Point mutations in an antibody Fv against a bacterial helix-turn-helix protein

A helical tyrosine, set among methionines and charged side chains, is the most distinctive residue of the site considered here. The target is a bacterial helix-turn-helix domain protein, and the binder is an antibody Fv with a heavy chain (HC) and a light chain (LC). All structures and binding outcomes are computational estimates, and none has been measured.

Target sequence: MIQLDIVFGAPVRYIQSMAEEIKRLFTVNEACTYLSISRMSLYRMMERKEIAPVKIGNRTLFDKRDLDEFIEKAKK

Starting Fv: VH: QVQLQQSGAELVRPGTSVKVSCKASGYNITTKSIQWIKQRPGQGLEWIGVIHPTWDFEDYNANFKGKATLTADKSSSIVYMQLSSLTSDDSAVYFCARSDGDDNFYLDYWGQGTTLTVSS VL: DVVMTQTPLSLPVSLGDQASISCSSSQSLEDDDGDNSLHWYLQKPGQSPKLLIYKASNRYSGVPDRFSGSGSGTYFTLKISRVEAEDLGVYFCSQDVDMPPTFGGGTKLEIK

A model of the two together, with the target as the first chain:
Amino acid sequence: MIQLDIVFGAPVRYIQSMAEEIKRLFTVNEACTYLSISRMSLYRMMERKEIAPVKIGNRTLFDKRDLDEFIEKAKK
Amino acid sequence: QVQLQQSGAELVRPGTSVKVSCKASGYNITTKSIQWIKQRPGQGLEWIGVIHPTWDFEDYNANFKGKATLTADKSSSIVYMQLSSLTSDDSAVYFCARSDGDDNFYLDYWGQGTTLTVSS
Amino acid sequence: DVVMTQTPLSLPVSLGDQASISCSSSQSLEDDDGDNSLHWYLQKPGQSPKLLIYKASNRYSGVPDRFSGSGSGTYFTLKISRVEAEDLGVYFCSQDVDMPPTFGGGTKLEIK
């Protein structure tokens, strides 16, 4: 199955799709930009437990899948 | 029921460090962040920073980066603030205060304050 | 940083009077949720501050209904309908719409 996207110009779409899946972790500033919210609003979301950060070393990061899930909840 | 109990007054010399404690009781310390506030005599209130023990997350006022370090011991329900390279400008009363969990950053319970005097 | 300006600096009153304290900000305090992130605290002599009003107009639990907050955007007011002796002290407004959170300079409510 399966190669349909490749046949219909898929190299471009496939490459763009792969790039989106590769970027998983967002900094605080990147998450704010992605959600179009202030830094304080992101911190309020963390306090309300609406989003959980990922700690790698001393860095506070955000998983794109969690950001996308928040967006999906906001639609309904 | 909720109580934030801070460590006692400190009299210290310039150039030293001090560590102020804030012991939380009456709630689970991992559910809400703790903020630290500085009050100098005759002056207003200045925000130092925040620590959220659940996320191991800290953030600071730019004026206190390199001056203040916030840590938590979740097992003892204590948050600490260390102030380094003390000068007379650091003489103040320092408060810990709890963020409300529903709106995050307004401060619903405050510790009693810790007076720090830095004298040469 | 957001600058918070309180007026007056000192407010002498007689017990039973109405009191009004103002707080203005260098930028709008409306957050991304549409709430005004402006809060009021009272610091009585020798005590730590205590929360009175959050999000401009909401009384915190246990705060008497003689306290009311109003305003939006860049201008806010705290009113006390009938001042009692326990209301004396220094009132602070604060904002947390932008980092770092900042406080007004305080208003001392005192007896004439």

Numbering is sequential along each chain, and binder residues carry the prefix HC or LC. Each design is built on and compared with the template, the best design so far.

In the starting model, CDR-H2 presents HC W55 to target M46, A52 and P53, and HC F57 to target Y43, M46 and T60. HC F105 and LC M99 both lie against target M40 and Y43. Among the acidic residues, LC D31 and LC D96 pair with target R44, and LC D33 with target R48.

1. Should HC D59I be made, recognition of the target is predicted to continue about unaltered. The CDR-H2 aspartate forms a salt bridge with target R39 and rests against target Y43, to which it also hydrogen-bonds. Isoleucine can make neither polar interaction, but its placement is uncertain, so the contacts do not explain the tolerance. The starting Fv remains the template.

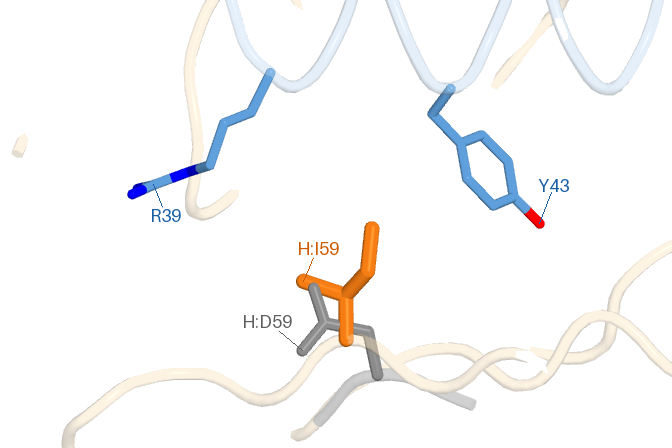
HC D59I, with the old side chain in gray, the new one in orange, and target R39 and Y43 in blue. These views use one predicted model apiece and draw its polar contacts as dashes; the text counts only contacts that most of the models share.

2. With HC S33T, the modelled binder appears to hold the target about as tightly. The CDR-H1 serine hydrogen-bonds to target E47, whereas threonine only grazes it. HC S99 gains a hydrogen bond to the same glutamate, which may compensate. The mutation is not carried forward.

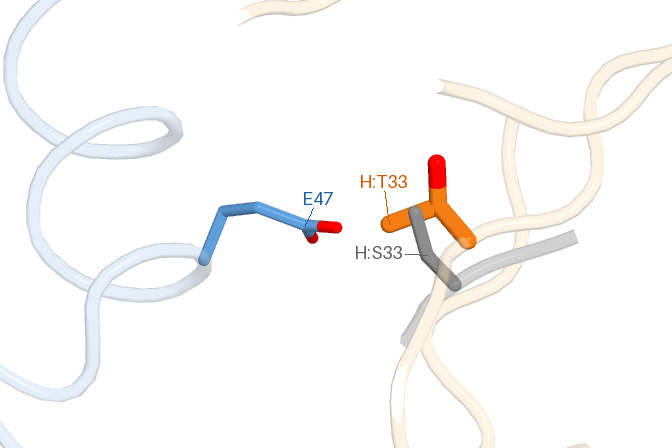
HC S33T beside target E47.

3. Against the template, HC F57Y likely ties on predicted binding. The CDR-H2 phenylalanine lies against target Y43, M46 and T60. Tyrosine preserves the aromatic ring and might cover the same surface, although the model does not position it reliably. Phenylalanine is retained.

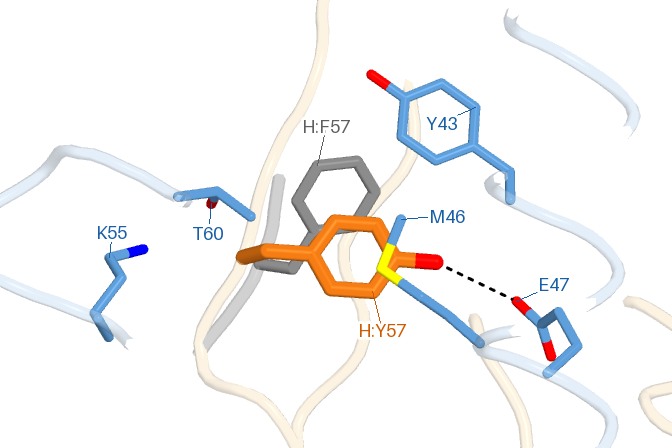
HC F57Y with target Y43, M46, E47, K55 and T60.

4. Should LC D96S be made, recognition is expected to stay much the same. The CDR-L3 aspartate contacts target M40 and engages target R44 through a salt bridge and a backbone hydrogen bond. Serine keeps only a marginal contact with target M40, but HC D103 gains a backbone hydrogen bond to target R44, possibly offsetting the loss. The template is unchanged.

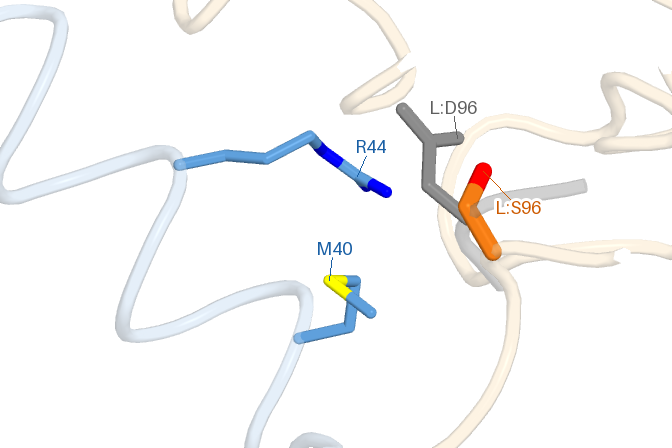
LC D96S near target M40 and R44.

5. With HC G101A, the binder is computed to bind about as tightly as before. This CDR-H3 glycine only brushes target E47 and R48, and alanine makes no persistent contact. There seems to be little here for a methyl group to disturb or exploit, and glycine stays.

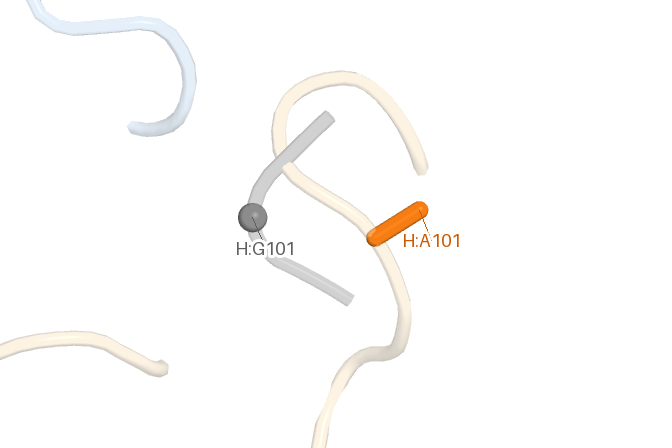
HC G101A, with no target residue close enough to be drawn.

6. Against the template, HC S33L likely loses on predicted binding. Leucine lacks the hydroxyl with which serine can hydrogen-bond to target E47, and its position in the complex is unresolved. Since threonine is tolerated with little contact, the cost may come from putting a larger, wholly nonpolar group beside the carboxylate more than from losing the bond. Serine is kept.

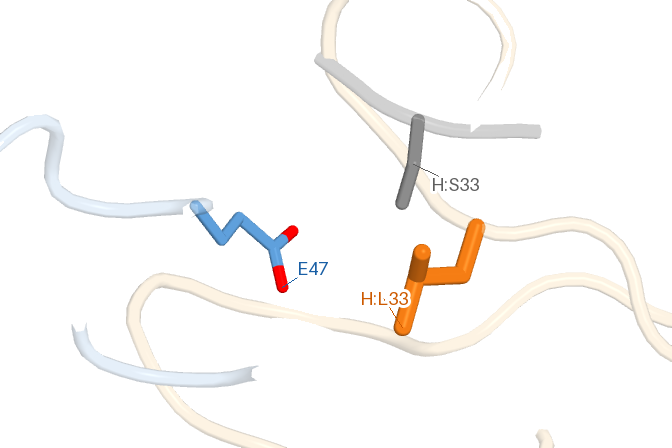
HC S33L beside target E47.

7. Should LC M99V be made, recognition is predicted to improve. The CDR-L3 methionine touches target M40 and Y43. Valine preserves these contacts and adds target R39, while LC P101 comes to rest against target M40. The shorter, less flexible side chain may let the loop sit closer to the helix. This design becomes the template.

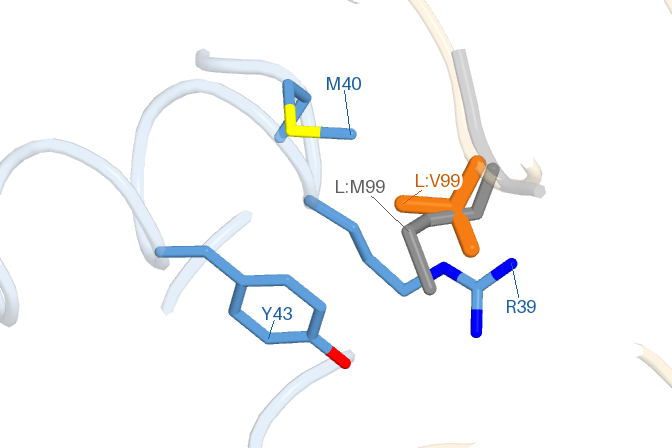
LC M99V with target R39, M40 and Y43.

8. With HC G101A, now in the LC M99V background, the modelled binder appears to bind about as tightly as the template. Glycine's faint contacts with target E47 and R48 again give way to an alanine with no stable partner. The LC mutation does not seem to alter what this position tolerates, and alanine is not adopted.

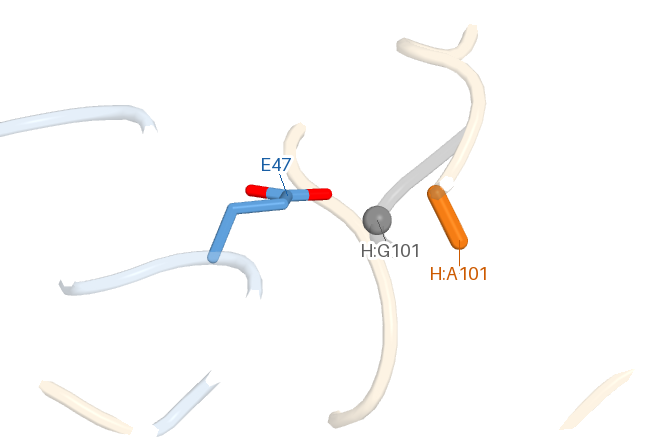
HC G101A near target E47.

9. Against the template, LC V97L likely loses on computed binding. This CDR-L3 valine sits at the fringe of target S38, M40 and R44. The longer leucine might crowd the helix or shift the loop, but it cannot be placed with confidence, so the cause remains open. Valine stays.

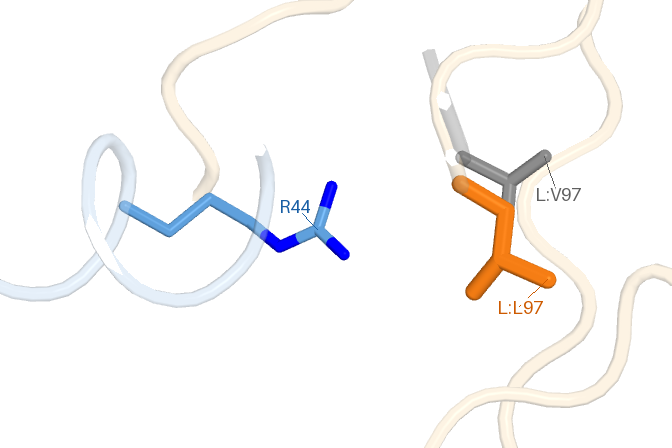
LC V97L beside target R44.

10. Should HC T31I be made, recognition is expected to continue essentially unaltered. The CDR-H1 threonine scarcely reaches target K49, whereas isoleucine forms a backbone hydrogen bond with it. Such a bond does not require an isoleucine side chain, which may be why the mutation offers no clear advantage. Threonine is retained.

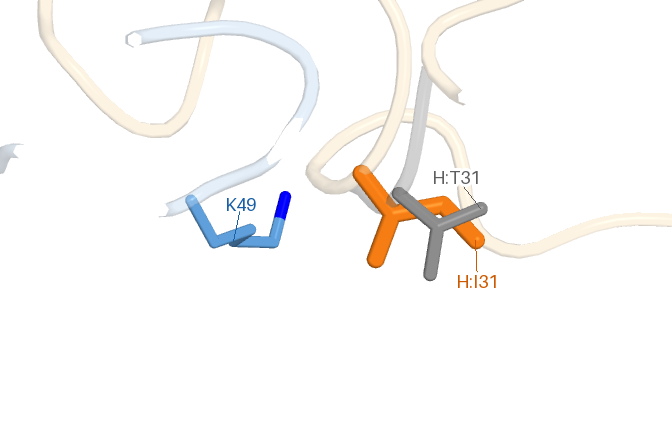
HC T31I next to target K49.

11. With HC G101S, the binder is predicted to bind about as tightly. Serine, like glycine, only skims target E47 and R48, and its hydroxyl finds no hydrogen-bond partner on the target. Together with the alanine designs, this suggests that small residues are interchangeable here. The template stands.

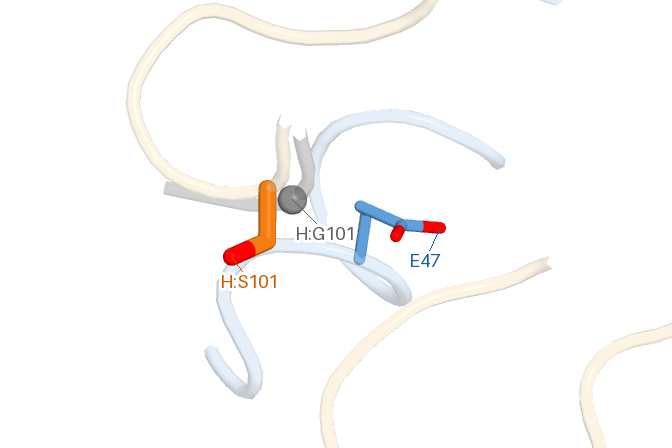
HC G101S near target E47.

12. Against the template, HC F105I likely ties on modelled binding. In the current template, this CDR-H3 phenylalanine contacts target M40 and E47. Isoleucine stays against target M40 and meets target Y43 and R44 in place of the glutamate. An aliphatic group can apparently stand in for the ring, but the mutation is not carried forward.

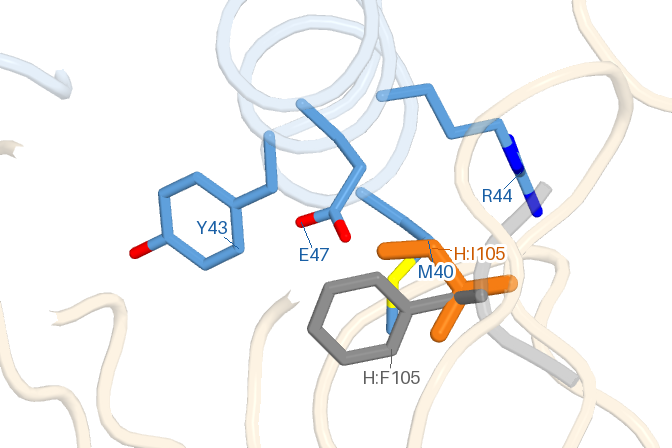
HC F105I among target M40, Y43, R44 and E47.

13. Should HC H52F be made, recognition is predicted to improve greatly. The CDR-H2 histidine lies against target E47 and hydrogen-bonds to it. Phenylalanine gives up that bond, keeps the packing and also reaches target Y43, while HC F57 gains contact with target V28. A more continuous nonpolar surface around the target tyrosine plausibly outweighs a polar bond that must compete with water. This design becomes the template, with LC M99V retained.

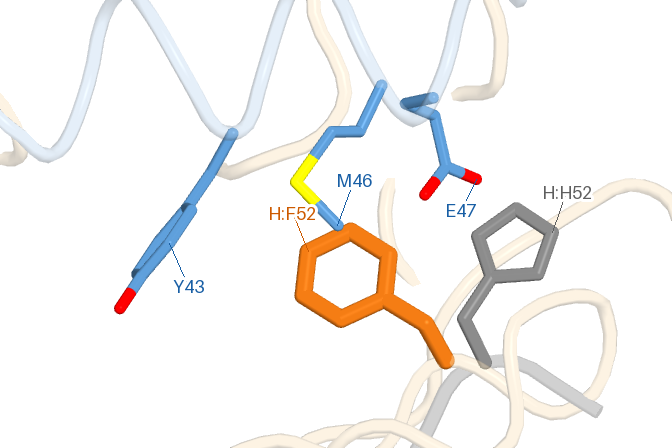
HC H52F with target Y43, M46 and E47.

14. With HC D102S, the modelled binder appears to bind about as tightly. Aspartate and serine alike make only glancing contact with target R48 from CDR-H3. Elsewhere, HC W55 loses its hydrogen bond to the backbone of target M46, and target R44 loses its hydrogen bond with LC S37 and its salt bridge with LC D96. The contacts do not explain why these losses carry no evident cost. Aspartate is kept.

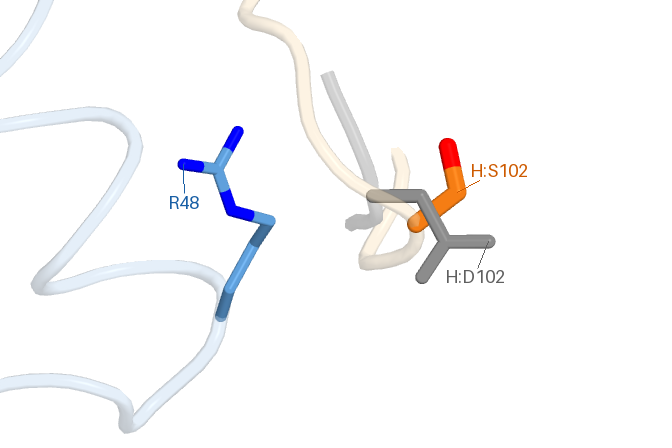
HC D102S beside target R48.

15. Against the template, HC F57T likely loses on predicted binding. The phenylalanine ring spans target V28, Y43, M46 and T60, whereas threonine reaches only target T60. The smaller side chain presumably leaves most of this largely hydrophobic patch uncovered. The template is unchanged.

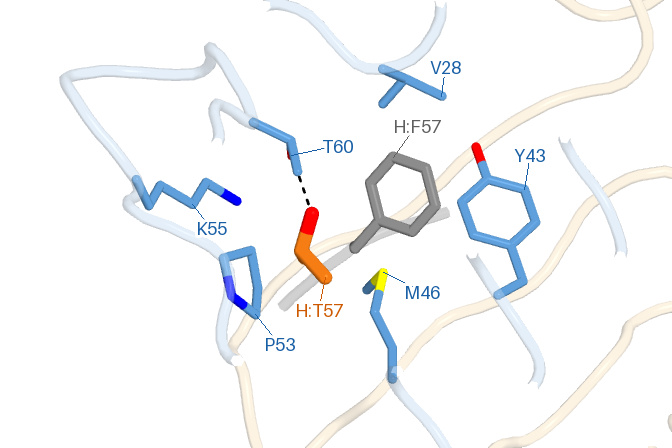
HC F57T with target V28, Y43, M46, P53, K55 and T60.

16. Should HC S99V be made, recognition is expected to improve. This CDR-H3 serine has no lasting contact with the target. Valine settles against target E47, and HC D103 gains packing with target R48. The branched side chain may fill space along the glutamate's aliphatic stem and help position the loop. The mutation joins the template.

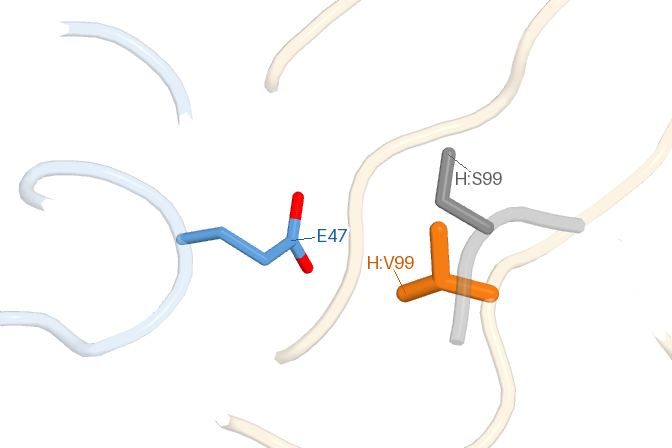
HC S99V beside target E47.

17. With HC F57S, the binder is predicted to bind far less tightly. Serine touches target T60 and hydrogen-bonds to it, but the ring's contacts with target V28, Y43 and M46 are gone. HC F52 trades target E47 for target M46, and LC D31 gains contact with target R44. Neither the new bond nor these adjustments seems to replace the lost nonpolar coverage, consistent with the threonine result. Phenylalanine is retained.

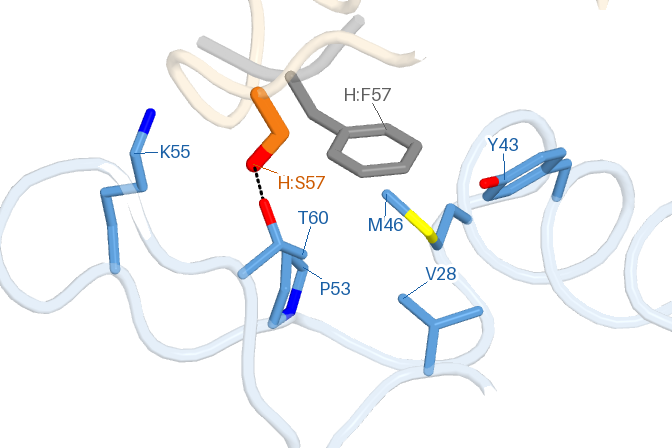
HC F57S with target V28, Y43, M46, P53, K55 and T60.

The best design overall combines HC H52F/S99V with LC M99V. Its predicted binding is far better than that of the starting Fv, and its interface is modelled with confidence.

Final Fv: VH: QVQLQQSGAELVRPGTSVKVSCKASGYNITTKSIQWIKQRPGQGLEWIGVIFPTWDFEDYNANFKGKATLTADKSSSIVYMQLSSLTSDDSAVYFCARVDGDDNFYLDYWGQGTTLTVSS VL: DVVMTQTPLSLPVSLGDQASISCSSSQSLEDDDGDNSLHWYLQKPGQSPKLLIYKASNRYSGVPDRFSGSGSGTYFTLKISRVEAEDLGVYFCSQDVDVPPTFGGGTKLEIK

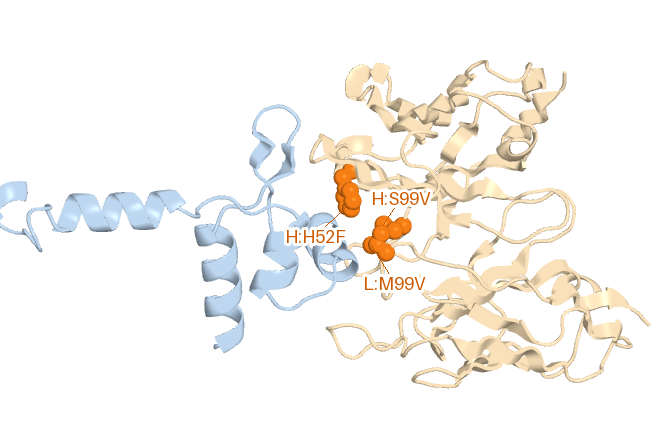
The final complex, with the target in pale blue, the binder in pale orange and the side chains that differ from the start as orange spheres.

For this target, the predictions favor close nonpolar packing along the helix bearing target M40, Y43, M46 and E47. CDR-H2 supplies much of it through HC F52, HC W55 and HC F57. Phenylalanine is strongly preferred to histidine at HC 52, and HC 57 appears to need a large side chain, with phenylalanine and tyrosine both serving. Compact valines are favored at HC 99, against target E47, and at LC 99, against target R39, M40 and Y43. HC 105 accepts phenylalanine or isoleucine.

Polar contacts surround this core. HC D59 and LC D96 pair with target R39 and R44, respectively, although each tolerates an uncharged replacement in the starting Fv. LC D32 hydrogen-bonds to target S38 and S41, but like HC W55 it is never mutated, so its importance is inferred from contacts alone. The mutations at the peripheral positions HC 31, HC 101 and HC 102 make little difference. The predictions favor a small hydroxyl-bearing residue at HC 33 and valine at LC 97, disfavor leucine at either, and weigh most clearly against exchanging the ring at HC 57 for a small polar side chain.